User: The target is the YwpF-like protein from Bacillales: MSLLKTFKMLSMTLVQGDQTIAIPLVDGIIINQENSHRSWILEMYVDKKDSTIFEQYNGSGELVEVKVVISYPENEPASFEVAVYAVKEIGDYVSVLLKGMLIRTRRKYALQLLTELVQDGLTGEKLITRFENDMRQRPHLKKDSAEI

The starting antibody Fv is: VH: QVQLQQSDAELVKPGASVKISCKASGYILKDDAMHWVKQKPEQGLEWIGYIFIENGLFKYNEKFKGKATLTADKSSSTAYMQLNSLTSEDSAVYFCKMETFDYWGQGTTLTVSS VL: DIVMTQSQKFMSTSLGNRVSVTCKASQNIDDDLAWFQQKPGQSPKTLIYSASIRASGVPDRFTGSGSGTDFTLTINNVQSEDLAEYFCQQYYSSRWTFGGGTKLEIK

This is the structural model for those sequences.
Amino acid sequence: MSLLKTFKMLSMTLVQGDQTIAIPLVDGIIINQENSHRSWILEMYVDKKDSTIFEQYNGSGELVEVKVVISYPENEPASFEVAVYAVKEIGDYVSVLLKGMLIRTRRKYALQLLTELVQDGLTGEKLITRFENDMRQRPHLKKDSAEI
Amino acid sequence: QVQLQQSDAELVKPGASVKISCKASGYILKDDAMHWVKQKPEQGLEWIGYIFIENGLFKYNEKFKGKATLTADKSSSTAYMQLNSLTSEDSAVYFCKMETFDYWGQGTTLTVSS
Amino acid sequence: DIVMTQSQKFMSTSLGNRVSVTCKASQNIDDDLAWFQQKPGQSPKTLIYSASIRASGVPDRFTGSGSGTDFTLTINNVQSEDLAEYFCQQYYSSRWTFGGGTKLEIK
């Protein structure tokens, strides 16, 4: 069973309030661990001058919103909420390592799961325990099945 | 039964700092975010930010950067919000709330006296 | 930020009547909208999430409708315990924003 999927990251935009900052990429990769809502890893290589903005976030624990175009240029940007884990010089470039989750998937899946568990009659500690387990295991939801 | 228990009301002087706590009891969900919300009677509700108790990752509303500092203690399942350089504009009721489940703290009233 | 507007700050009604509280978003938020009830001196309580799904334990006389930018909370057969302030909130973005609130009163 493969728990990792790898994608090409074509572009990155940092979101700060109402403003966006395009980050020119030398290269970029996205890795997904499908069994966790916090399982996205983004690594990008940028010129040194373009890495400076990430230093303030490096190791801080602050989550930032980024928009990335994945695999093909015509794809709609995906929004992630990520923390900067490392900023390292590598030769003439800087590697920036980010980890986090898709913004919409986190909330949409969680709320639909909660709805289905409550509809199945779960309450109290049983609801919480089952919710935690299912958020980790990501079972198919009734709504998701209907959309396929 | 899950409860969010906040620290008691505070009466403080301008320029001081205060640290409000929010303890989750009977609760084992580790991956949900704890949000903080400010309420003034005439201004409604304002979102301050959130923190994940499990790993300490956080996000602020830009309006509250520098004013609020969010921290957490995983071992006690407690989130904290420190408010700095208090002025009368900071007088409000402050709530903690879980992101997914409908659990709100009882609120902590902060009064900044002149 | 996404601005949430509740144009009516106060609404008056009689027991047993039907009232509608409106909320408008400054941009499309799909159905990522919640309604809260807050009684004096109490914490907010979730009534509706996903625009139209009642939270656990909420009476069926509370209904939510709308999507996109225009949302409505309808309270049928108003009871004395429904006298409260009602807020909408978007969670389309990770930066929550709230409507200004609507206070429901009985004549």

All structures and binding outcomes here are computed predictions, untested by experiment.

With each chain numbered sequentially, what does light Y92→W do?

Expert: It is predicted to be harmless, with no clear gain. Tyrosine at this CDR-L3 position rests against target R104, and tryptophan does the same, so either ring seems to serve. The starting design remains the running best.

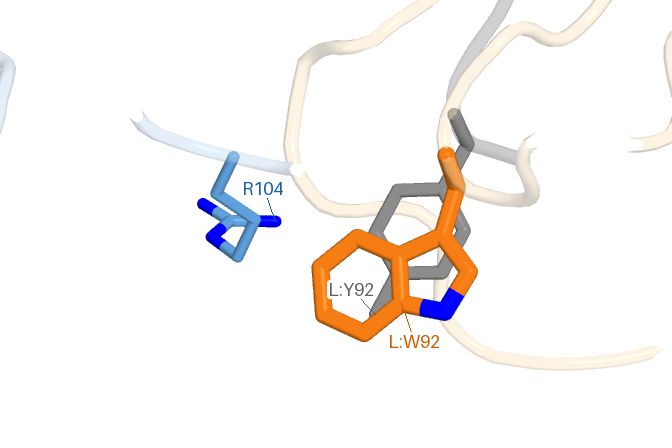
Light Y92→W beside target R104, with the old side chain gray, the new one orange and target residues blue. These views use one predicted model apiece and draw its polar contacts as dashes; the description keeps to bonds found in a majority of the models.

User: What about heavy F101→I?

Expert: Predicted binding is about the same. In CDR-H3, phenylalanine lies against target L114, L127, I128 and F131, whereas isoleucine only grazes F131. The contacts do not explain why losing this hydrophobic packing costs so little. The mutation is not kept.

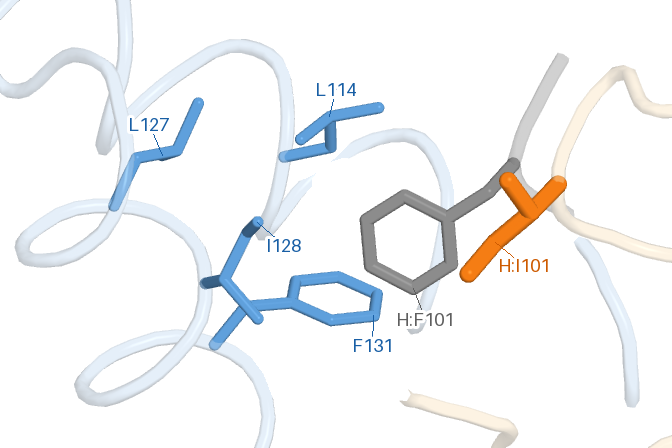
Heavy F101→I with target L114, L127, I128 and F131.

User: How does heavy L57→H/E99→D with light Y92→Q/S94→D fare?

Expert: This mutant is predicted to bind more weakly, and its pose shifts. Heavy H57 keeps target G61 and L63 and adds Y85, but the shorter heavy D99 loses the salt bridge to target R106. Light Q92 leaves target R104, and light D94 replaces a hydrogen bond to target E81 with a nearby like charge. Any of these could contribute.

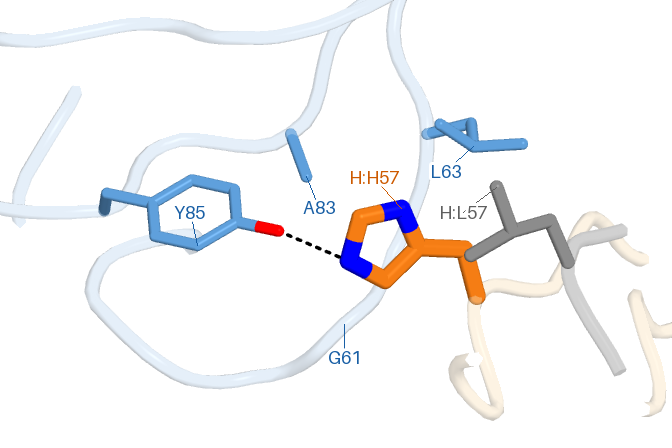
Heavy L57→H with target G61, L63, A83 and Y85.

User: And heavy L57→I/F58→A/E99→F with light Y91→F?

Expert: The combination is predicted to be very harmful. No reliable pose emerges, so the new contacts are unknown. Beforehand, heavy L57 and F58 cover the target's S60–L63 loop, heavy E99 pairs with target R106, and light Y91 meets target R107 and L111. Removing the heavy F58 ring or the heavy E99 charge is a plausible cause.

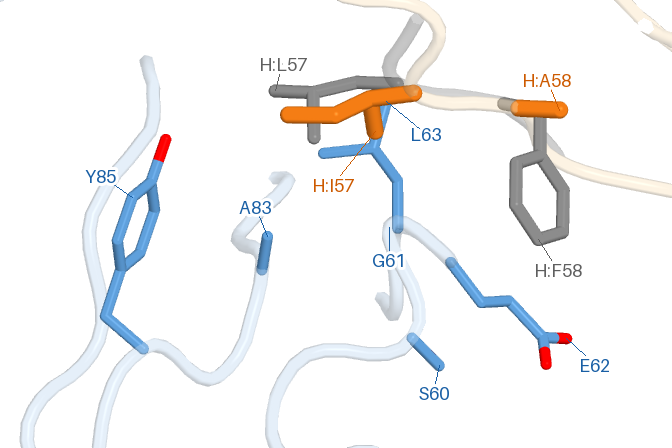
Heavy L57→I/F58→A overlaid on the earlier pose, near target S60–L63 and Y85.

User: What happens with light Y91→V?

Expert: It is predicted to bind more tightly and becomes the running best. Tyrosine in CDR-L3 leans on target R107 and L111, while the smaller valine just brushes R107. Elsewhere, heavy L29 gains target M135, heavy K59 packs against target E81, and heavy E62 hydrogen-bonds to the target G17 backbone, although CDR-H3 loses some packing. The benefit may come from this wider resettling.

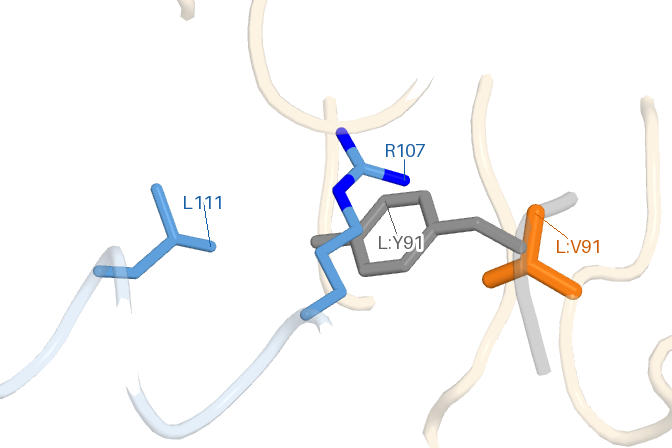
Light Y91→V with target R107 and L111.

User: On that background, what does heavy D31→N do?

Expert: Predicted binding is much weaker. The CDR-H1 aspartate hardly reaches target R136, and asparagine only skims target M135 and R138. Hydrogen bonds from heavy Y50 to target R106 and from heavy E62 to target G17 disappear. Losing a negative charge near arginines may matter, but the local contacts explain little of so large a drop.

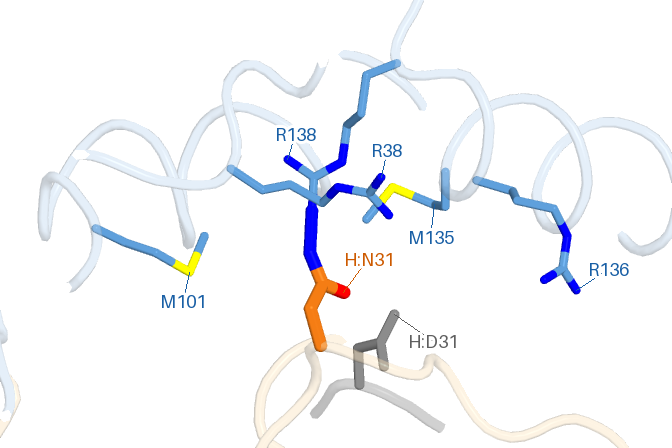
Heavy D31→N with target M135, R136 and R138.

User: And its neighbor, heavy K30→T?

Expert: This mutation is predicted to be harmless. Lysine has no stable contact in the running best, while threonine touches and hydrogen-bonds to target R136, and heavy D31 gains a salt bridge to target R138. Lost contacts with target M135, R106 and G17 may offset those gains. The running best is unchanged.

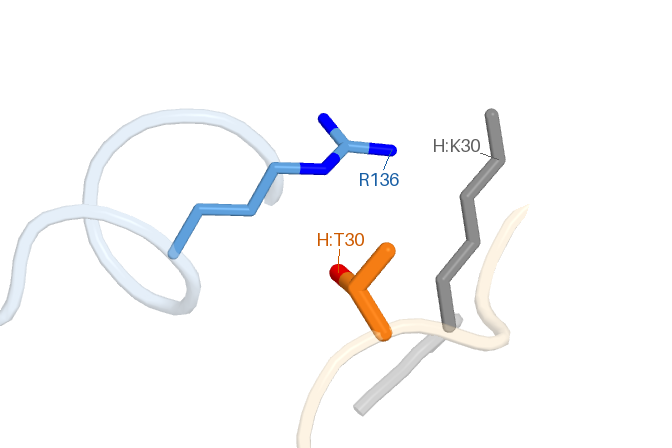
Heavy K30→T with target R136.

User: What comes of heavy D31→N/E54→G/F58→A/T100→S?

Expert: The mutant is predicted to bind far more weakly, and it cannot be placed with confidence. Heavy D31, E54 and T100 have little or no target contact beforehand, whereas heavy F58 lies along target S60, G61 and E62. Its loss is one suspect, and heavy D31→N, damaging by itself on this background, is another.

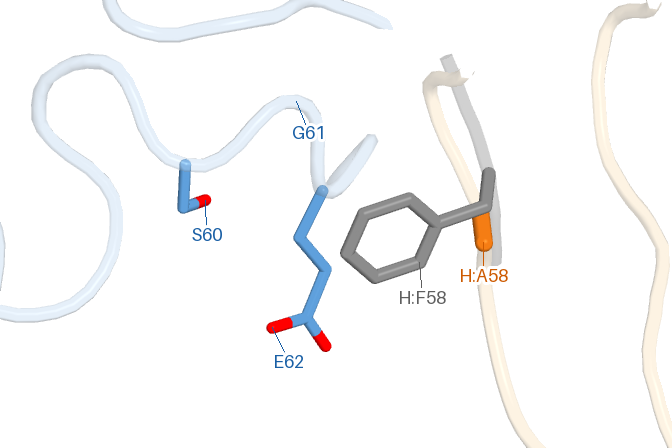
Heavy F58→A overlaid on the earlier pose, with target S60, G61 and E62.

User: How about heavy D31→N/I53→L/F101→I with light V91→Y?

Expert: Together they are predicted to be very harmful. Heavy N31 makes only glancing contact, heavy position 53 has no stable partner either way, and heavy I101 gives up target L114 and F131. Light Y91 regains packing against target R107, but light D32 loses its salt bridge to target R104. No single cause is isolated.

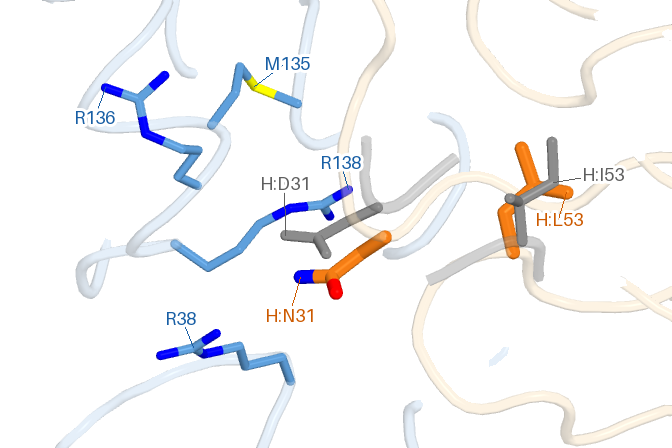
Heavy D31→N/I53→L with target R38, M135, R136 and R138.

User: What of heavy E54→G/L57→F/F101→I with light D32→N?

Expert: Much weaker binding is predicted, with no dependable pose to inspect. The mutations alter residues that pack against target G61 and L63 (heavy L57) and target L114 and F131 (heavy F101). They also neutralize light D32, whose salt bridges to target R104 and K108 may be hard to spare.

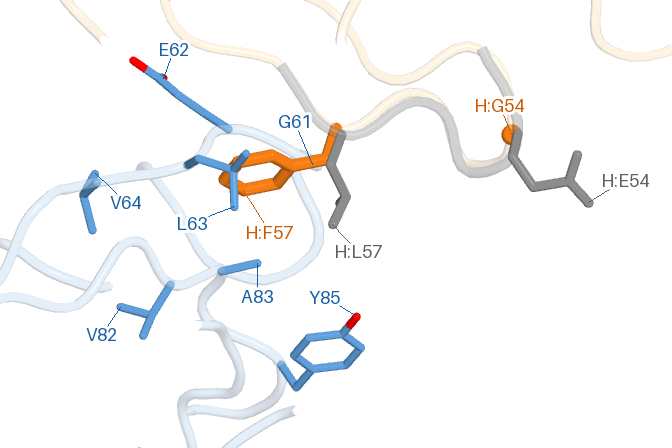
Heavy E54→G/L57→F overlaid on the earlier pose, near target G61, L63 and Y85.

User: And heavy Y27→R/Y50→F with light D30→P/D32→S?

Expert: This set is predicted to be harmful. Heavy R27 adds a hydrogen bond to target T129 and a salt bridge to target E132. However, heavy F50 lacks the hydroxyl that bonds to target E81 and R106, and the CDR-L1 mutations remove salt bridges to target R104 and K108. The losses seem to outweigh the gains.

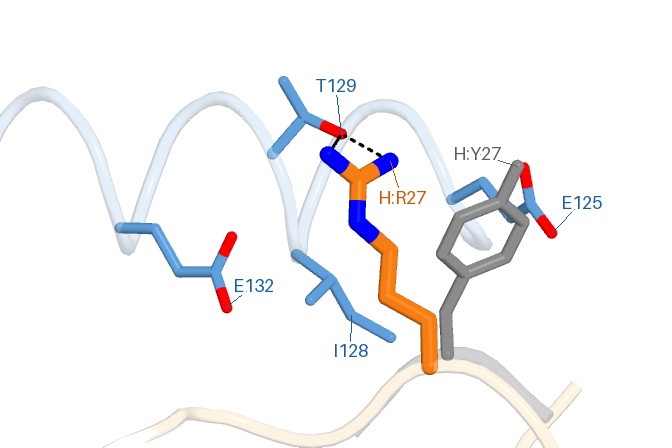
Heavy Y27→R with target I128, T129 and E132, the old binder overlaid on the new pose.

User: What does heavy F58→T do alone?

Expert: It is predicted to bind far more weakly, leaving the pose uncertain. In CDR-H2, heavy F58 rests on target S60, G61 and E62 while its backbone pairs with those of target G61 and L63. Threonine could form the same backbone bonds, so the ring probably helps hold this pairing in place. That fits both mutants carrying alanine here.

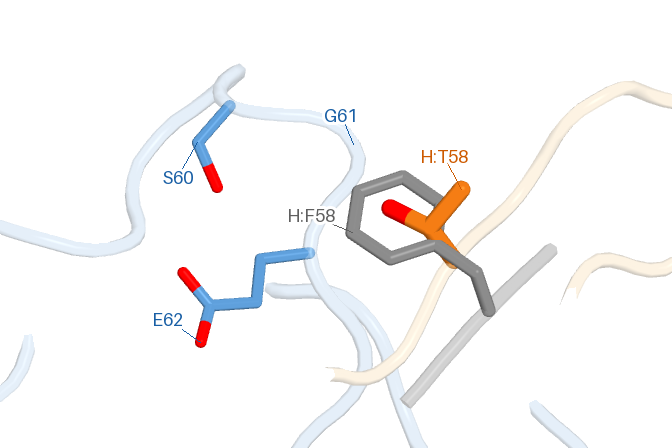
Heavy F58→T with target S60, G61 and E62.

User: What about heavy Y27→F?

Expert: The predicted effect is neutral, and the running best stays. The CDR-H1 ring keeps target I128 and also reaches F131 and E132, while heavy E62 loses its bond to target G17. The hydroxyl appears dispensable.

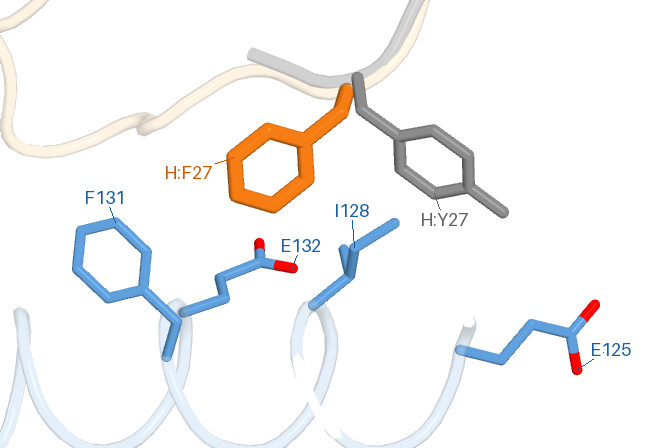
Heavy Y27→F with target E125, I128, F131 and E132.

User: How does heavy L29→I/K30→T/D31→N with light V91→Y turn out?

Expert: It is predicted to be helpful and becomes the running best. Heavy position 29 moves from target F131 and M135 to I128. Heavy T30 and N31, replacing largely unengaged residues, both hydrogen-bond to target E132 through backbone and side chain, and heavy N31 also meets target M135. Light Y91, like valine, only grazes target R107, and light D31 loses its salt bridge to target K108.

Since heavy D31→N alone is predicted to be very harmful, context evidently matters. Its new neighbors may turn the loop toward target E132, where a neutral hydrogen-bond donor would suit better than an acid.

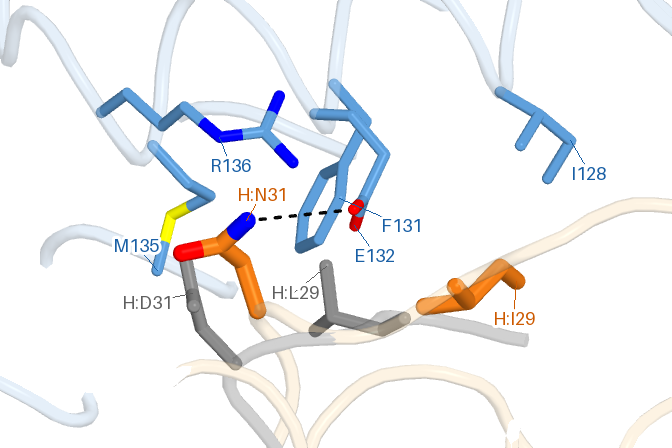
Heavy L29→I/D31→N with target I128, F131, E132 and M135.

User: From there, what about heavy I29→F/I53→L with light D32→E/S94→T?

Expert: Weaker binding is predicted. Heavy F29 adds target F131 to I128, and heavy L53 stays unengaged. Light E32 retains the bridges to target R104 and K108, while light T94 keeps the bond to target E81 but shifts its packing from target I103 to E81. Heavy Y27, T100 and F101 each lose some packing, so the bulkier residues may disturb the overall fit.

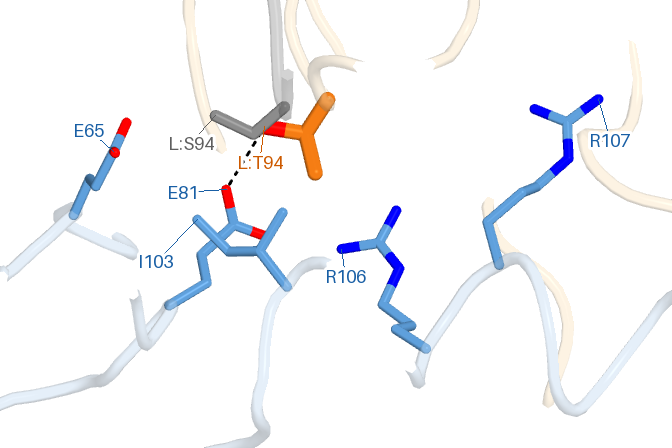
Light S94→T with target E81, I103, R106 and R107.

User: And light D32→N by itself?

Expert: This mutation is predicted to be very harmful. Aspartate bridges to target R104 and K108, whereas asparagine holds neither, and light D30 loses its bridge to target R104 too. The two side chains are similar in size, which points to the charge as the important feature.

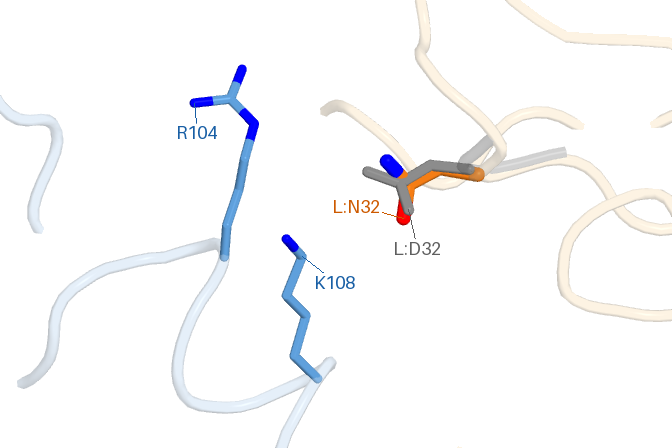
Light D32→N with target R104 and K108.

User: Which design is best overall, and what does this target want from a binder?

Expert: The best carries heavy L29→I/K30→T/D31→N, with light Y91 restored, and is predicted to bind far more tightly than the start: VH: QVQLQQSDAELVKPGASVKISCKASGYIITNDAMHWVKQKPEQGLEWIGYIFIENGLFKYNEKFKGKATLTADKSSSTAYMQLNSLTSEDSAVYFCKMETFDYWGQGTTLTVSS VL: DIVMTQSQKFMSTSLGNRVSVTCKASQNIDDDLAWFQQKPGQSPKTLIYSASIRASGVPDRFTGSGSGTDFTLTINNVQSEDLAEYFCQQYYSSRWTFGGGTKLEIK

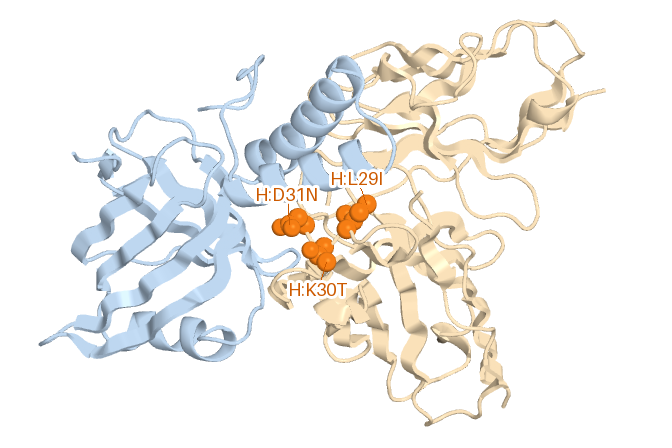
The final complex, with the target pale blue, the binder pale orange and side chains that differ from the start as orange spheres.

The predictions most clearly favor phenylalanine at heavy 58, against the target's S60–L63 loop, and an acid at light 32, facing target R104 and K108. They also favor heavy I29, T30 and N31 as a group, placing a hydrophobic side chain on target I128 and neutral hydrogen-bond donors at target E132.

Combined mutants suggest, less firmly, keeping heavy E99 for target R106, light D30 for target R104, and the hydroxyls of heavy Y50 and light S94 for target E81. There is room for another aromatic at heavy 27 or light 92, and for isoleucine at heavy 101 in the starting design.

The predictions argue against shrinking heavy F58, neutralizing light D32, introducing heavy N31 without its accompanying mutations and, more tentatively, putting an acid beside target E81.